# Side-chain requirements for an antibody Fv against a TusC homolog

The site on the TusC homolog from Haemophilus influenzae poses a problem of mixed chemistry. Acidic and basic side chains lie among exposed hydrophobic ones, so a binder must cover nonpolar surface while accommodating charges of both signs.

Target sequence: MKIAFLFRTSPHGTSISREGLDAILAATAFCEPNDIGIFFIDDGVLNLIDNQQPEIIQQKDFIRTFKLLDLYDVEQRFICTASLQKFKLDNRELILSCEKIDRSLLLEKLNQAGKLFTF

Starting Fv: VH: EVQLVESGGGLVQPGGSLKLSCAASGFTFSDYKMNWVRQAPGKGLEWVARIDPKSDRYDTYYADSVKDRFTISRDDSKNTAYLQMNNLKTEDTAVYYCARTLGRGSLNLAYWGQGTLVTVSS VL: QTVVTQEPSLTVSPGGTVTLTCGSSTGALTNRDRVNWVQQKPGQAPRGLIGSTTNRFSGTPARFSGSLLGGKAALTLSGVQPEDEAEYYCLLLGVDYSVFGGGTKLTVL

The two are predicted to dock like this:
């Protein structure tokens, strides 16, 4: 894994998660898909939860953007189980398929990355 | 070994209905997107529909030619995808293939079944 | 309504080189587009060859290569074998729907 993209902050009230997605899509122009990993930890797990707030139109655009990862074969997607449990979301349906792993394994994978971008 | 086996084809009159099945084995079915593709006799391939796995909310997608008449579905406990075809027309006559994507995060059609023939004729 | 266009037929001699193309009615294909190439021999089910424009699937002979060429996706066969006689489809991938081209019948003479 050459590049890791870590989402650790909530999507609410900011463009940081959109910026992270745009960075991933840009990376597909110069990296093989299997060299890219996407990670969700802490408040970042909220990026993958379907939301009933008034910003539903913005959430639909966000979901469509995450589905673009399938067009570009970015399959290495990981989400922290402890972070999901902290928000009582461990049984919740995610808007994007991710491998659920414990925090120690997630950090271990991040340490193996050549470059890390945090959002 | 990935295997996909279509069934449920047959002869049906215009306006009729038919339900196709795609029985899957050799992989974790519940993790993968599943597709239907058809081929009219002597014609090319036409993409028909896709259903995403549970982890992607079971979202469904259809070609305009079948939208509102066909419904793709899946039963992960039976490792089976389905295509419910309603209000069939003679132009729906084709061999229907199911296809699995290359990987969990891919739209590329890598693995194909042998197909099942649907004939819509008076 | 997107239309994907391929040459209807091409002929190549054994050992020769041929390039099949795949174009879109919506404009030139770029490195942001993804094309899946599928082979179908007479009387057989389709088989995937190349994904995401350039990625050879396991079991695809090295003589097959995928690329972008002049705003179109291209499938190049170098050192064509008699068993390569088949119909070749490109599939323009999309999140909401995917579109097959009309197919190219490759004759090896």

All structures and effects come from comparing predicted models, and none is measured. Numbering is sequential along each chain. Binder residues are labelled VH or VL, and unlabelled residues belong to the target. Each variant is compared with the baseline, the best design up to that point.

## 1. VH D56E

VH D56E is predicted to stabilize the complex. In CDR-H2, the original aspartate hydrogen-bonds to the Ser97 backbone and lies near the like-charged Asp70. Glutamate retains both features and adds salt bridges to Lys67 and Arg77, a hydrogen bond to the Ser97 side chain, and packing against Ile95, Leu96 and Ser97. The extra methylene probably brings these partners within reach. This variant becomes the baseline.

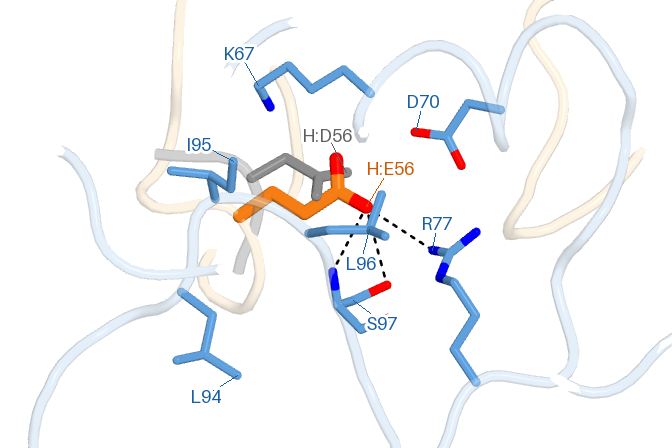
VH D56E near Lys67, Asp70, Arg77 and Ser97, with the old side chain gray, the new one orange and target residues blue. Here and below, any dashes link polar atoms that lie close in one sampled model; the text follows the consensus of the predictions, so the two can differ.

## 2. VH R104E with VL D33H and S98N

Combining VH R104E with VL D33H and S98N leaves computed binding essentially unchanged. In CDR-H3, VH Arg104 bonds to Glu75 through its backbone, whereas glutamate only grazes Asp70 and Glu75. Neither VL position, in CDR-L1 or CDR-L3, engages the target consistently before or after. A new salt bridge from VH Asp64 to Lys60 may offset losses that include the one from VH Arg57 to Asp50. The edits are not kept.

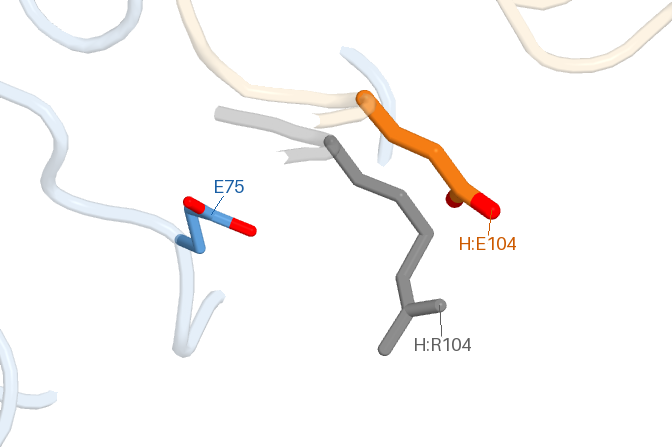
VH R104E beside target Glu75.

## 3. VH S55L, R57E and L107M

The variant carrying VH S55L, R57E and L107M ranks far worse. In the baseline, VH Ser55 rests against Ser97, VH Arg57 pairs with Asp50 and lies along Glu93 to Ile95, and VH Leu107 covers Asp70 and Leu71. The variant cannot be placed reliably, so its contacts are unknown. Charge reversal near two target acids is a plausible cause, but no edit is isolated. All three are discarded.

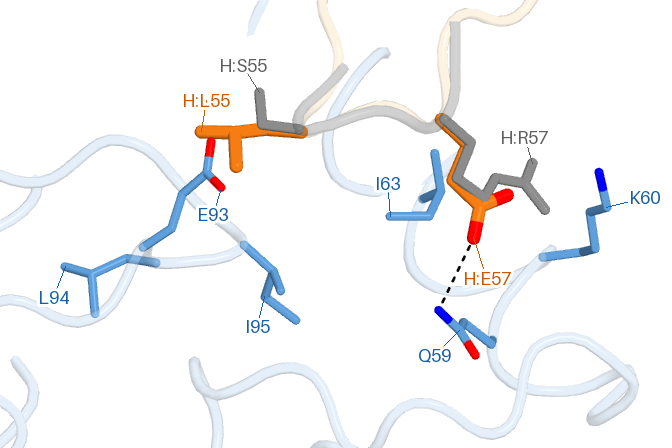
VH R57E and S55L, with the old binder overlaid on the new pose, near target Gln59, Lys60, Ile63 and Glu93 to Ile95.

## 4. VL R32G

VL R32G slightly underperforms in silico and is dropped. This CDR-L1 position keeps its backbone hydrogen bond to Tyr72, which needs no side chain. Elsewhere, VH Glu56 loses its packing against Ile95, and VH Arg104 and VH Gly105 lose their backbone bonds to Glu75. Glycine's flexibility may subtly alter how the Fv sits.

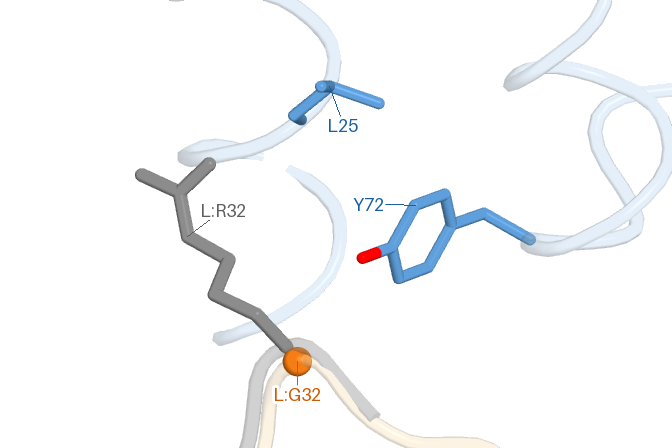
VL R32G with target Leu25 and Tyr72.

## 5. VH E56M and G105N with VL R32Y

With VH E56M, VH G105N and VL R32Y, computed binding goes down. Methionine still touches Leu96 and Ser97 but forfeits the glutamate's salt bridges and hydrogen bonds. VH Asn105 replaces the glycine's backbone bond to Glu75 with packing and hydrogen bonds involving Arg77 and the Glu75 backbone. VL Tyr32 preserves the bond to Tyr72. The lost carboxylate may outweigh the CDR-H3 gains, although the effects cannot be separated here. The baseline stands.

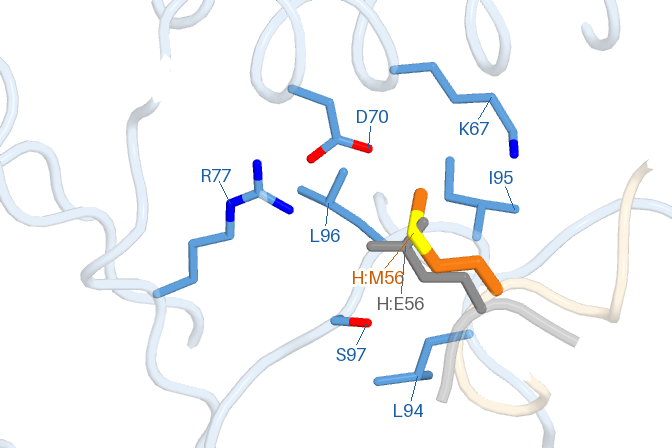
VH E56M among target Lys67, Asp70, Arg77 and Leu94 to Ser97.

## 6. VH S55D

VH S55D ranks about level with the baseline and is not adopted. Serine and aspartate both lie against Ser97, while nearby VH Asp59 and VH Tyr61 gain packing with Lys67. This CDR-H2 position appears to accept either small polar residue, with no evident partner for the added charge.

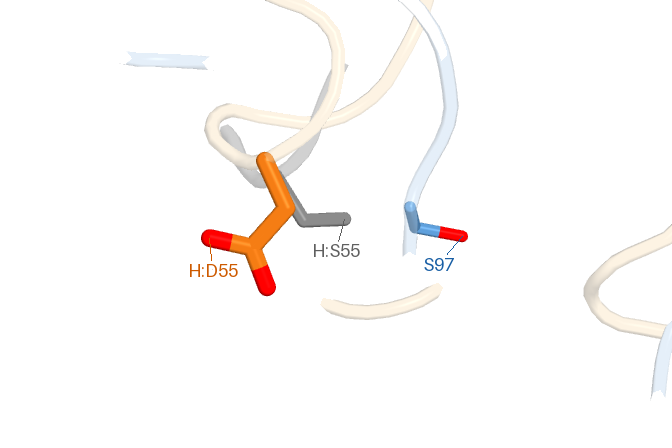
VH S55D next to target Ser97.

## 7. VH Y58S, L102P and G103S

Together, VH Y58S, L102P and G103S are favored by the calculation. In CDR-H3, VH Ser103 hydrogen-bonds to Glu75, which glycine only brushes. VH positions 58 and 102 have no persistent target contact in either form. VH Arg104 loses its bond to Glu75, and VH Glu56 now meets Lys67 through a backbone hydrogen bond instead of a salt bridge. The new hydroxyl and altered loop shapes could both contribute. All three edits enter the baseline.

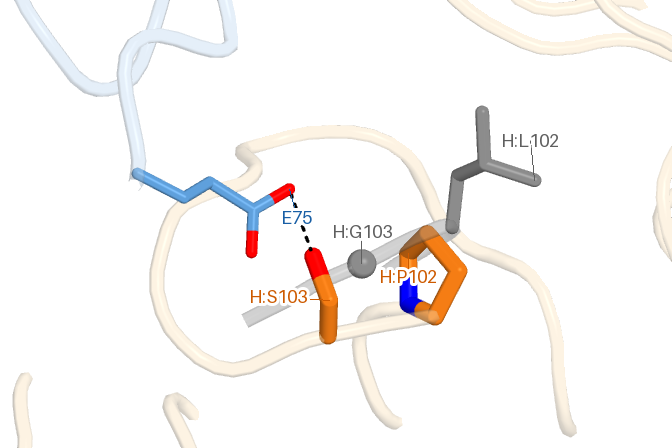
VH G103S and L102P near target Glu75.

## 8. VH S58Y

The reversion VH S58Y is predicted to destabilize the complex severely. The CDR-H2 serine has no lasting target contact, yet restoring tyrosine leaves no dependable pose, so direct contacts do not explain the result. Because earlier baselines accommodate tyrosine, its bulk may be a problem specifically alongside VH Pro102 and VH Ser103. Serine stays.

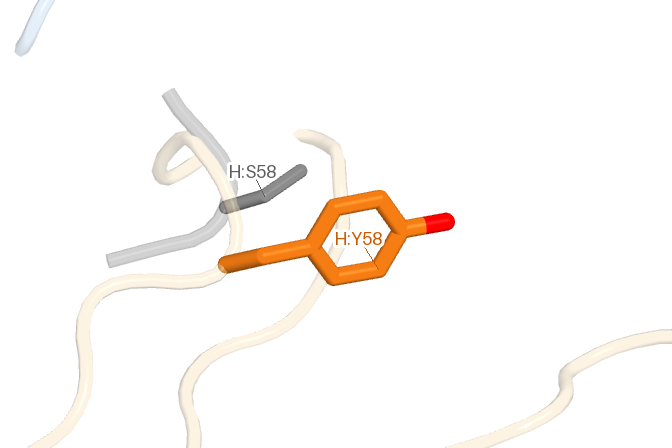
VH S58Y, with no target residue close enough to draw.

## 9. VL S98N

On its own, VL S98N ranks worse and is set aside. Neither residue at this CDR-L3 position holds a target contact. Elsewhere, two hydrogen bonds appear, but VH Arg57 loses its salt bridge to Asp50 and VL Arg32 approaches the like-charged Arg64. The effect seems indirect and may depend on context, since the same edit is part of the neutral variant 2.

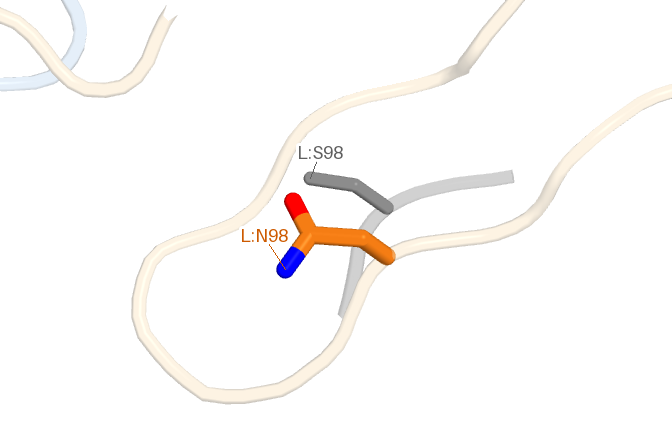
VL S98N, with no target residue within drawing range.

## 10. VH G105S

Computed binding goes up slightly with VH G105S. Glycine's backbone bond to Glu75 gives way to packing against that residue and a hydrogen bond to Arg77, while the salt bridge from VH Arg57 to Asp50 is lost. A small hydroxyl side chain plausibly suits this spot beside two opposite charges. The edit is carried forward.

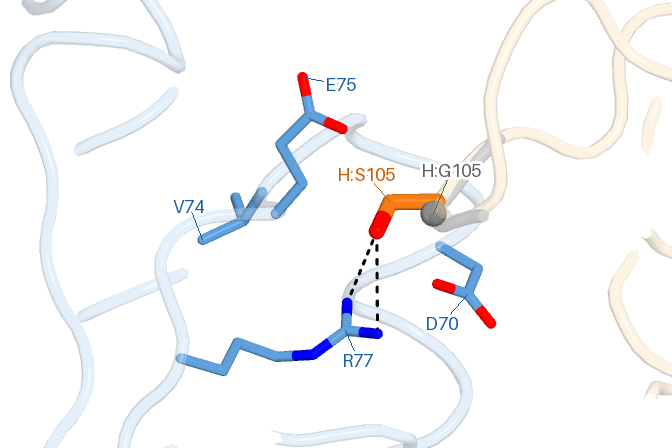
VH G105S with target Asp70, Val74, Glu75 and Arg77.

## 11. VH E56L with VL R32V and L93I

The combination of VH E56L, VL R32V and VL L93I is strongly disfavored by the calculation. VH Leu56 touches Ile95 and Leu96 but loses the polar links to Lys67, Arg77 and Ser97. VL Val32 adds packing against Tyr72, and VL Ile93 makes fuller contact with Leu71. These nonpolar gains apparently cannot replace the polar network, though the penalty cannot be assigned to one edit. None is retained.

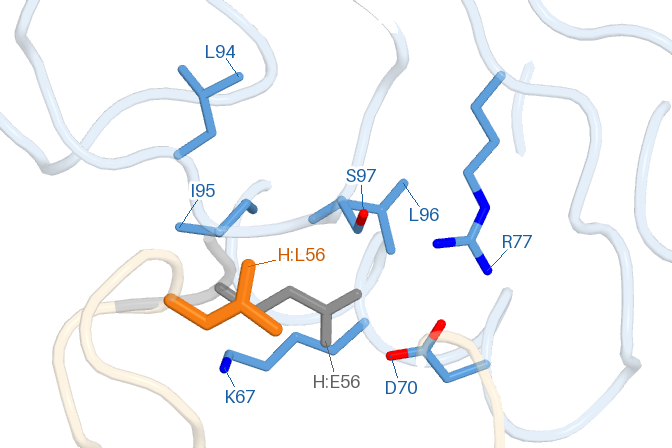
VH E56L facing target Lys67, Arg77 and Leu94 to Ser97.

## 12. VH E56M

As a single edit, VH E56M underperforms in silico. Methionine preserves packing along Ile95 to Ser97 and removes the like charge near Asp70, but gives up the Arg77 salt bridge and the hydrogen bonds to Lys67 and Ser97. Length and packing alone therefore seem insufficient, and glutamate remains.

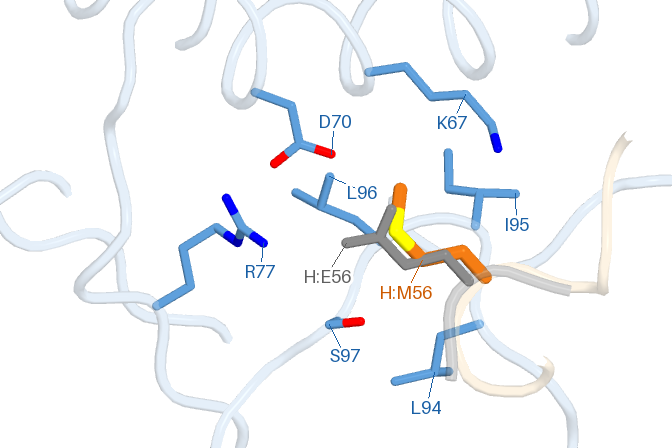
VH E56M beside target Asp70, Arg77 and Leu94 to Ser97.

## 13. VH E56D

Restoring the starting residue through VH E56D is predicted to destabilize the complex. Aspartate keeps the charge, the hydrogen bonds to Lys67 and Ser97, and contact with Leu96. It loses the Arg77 salt bridge and packing against Ile95 and Ser97, which suggests that reach matters as well as charge. The baseline is unchanged.

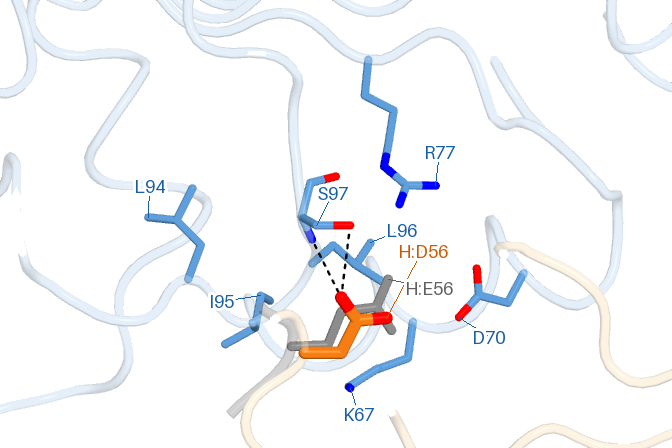
VH E56D near target Lys67, Arg77, Ile95 and Ser97.

## 14. VH S106N

Computed binding goes down sharply with VH S106N, which is rejected. The CDR-H3 serine only skims Asp70 and Asp73, and asparagine makes no sustained contact. Both neighbors are affected: VH Ser105 loses its bond to Arg77, and VH Leu107 its packing against Asp70. The larger side chain may displace this stretch of the loop.

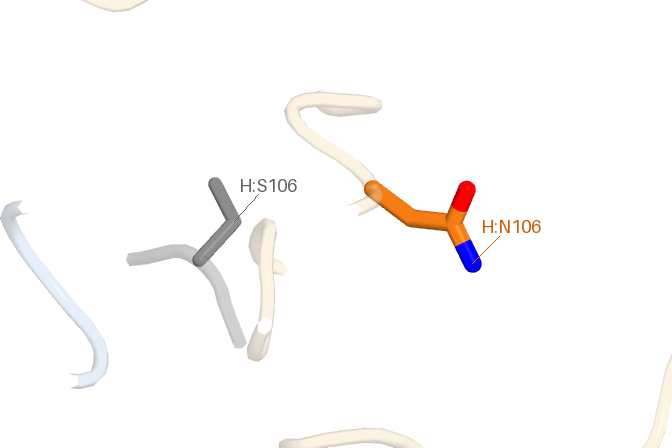
VH S106N, with the old binder overlaid on the new pose and no target residue near enough to show.

## The resulting design and the target's preferences

Variant 10 is the best overall and ranks far better than the starting Fv. It carries VH D56E, Y58S, L102P, G103S and G105S.

Final Fv: VH: EVQLVESGGGLVQPGGSLKLSCAASGFTFSDYKMNWVRQAPGKGLEWVARIDPKSERSDTYYADSVKDRFTISRDDSKNTAYLQMNNLKTEDTAVYYCARTPSRSSLNLAYWGQGTLVTVSS VL: QTVVTQEPSLTVSPGGTVTLTCGSSTGALTNRDRVNWVQQKPGQAPRGLIGSTTNRFSGTPARFSGSLLGGKAALTLSGVQPEDEAEYYCLLLGVDYSVFGGGTKLTVL

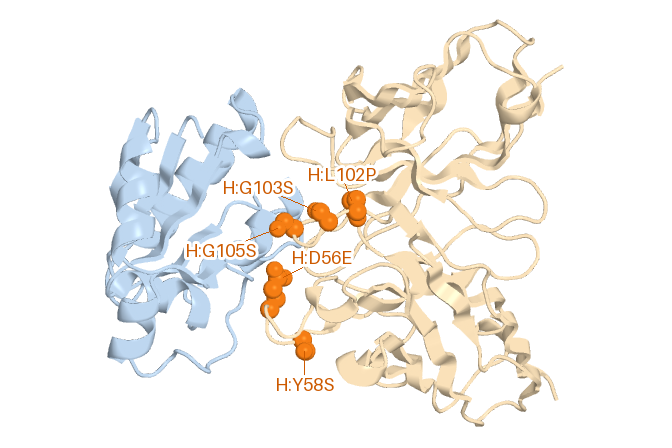
The whole final complex, with the target pale blue, the binder pale orange and side chains that differ from the start as orange spheres.

The predictions favor a long acidic side chain at VH 56, where glutamate reaches Arg77 while lying along Ile95 to Ser97. In CDR-H3 they favor small polar residues: serine at VH 106, serine by a slight margin at VH 105, and VH Ser103 as part of a set with VH Pro102 and the CDR-H2 residue VH Ser58.

The rest of the modelled interface pairs VH Lys33 with Asp70, and VH Asp52 and VH Asp59 with Lys67. VH Leu107, VL Arg34 and VL Val95 cover the helical patch around Leu68, Leu71 and Tyr72, while VH Arg57 lies along Glu93 to Ile95. None of these positions is tested alone.

The calculation argues against shortening VH Glu56 or making it nonpolar, enlarging VH Ser106 to asparagine, and restoring tyrosine at VH 58 alongside the edited CDR-H3. It also disfavors VL S98N alone, the set of edits that reverses the charge of VH Arg57 and, more mildly, glycine at VL 32. Even where direct contact is slight or absent, the predictions favor keeping the serines at VH 58, VH 106 and VL 98.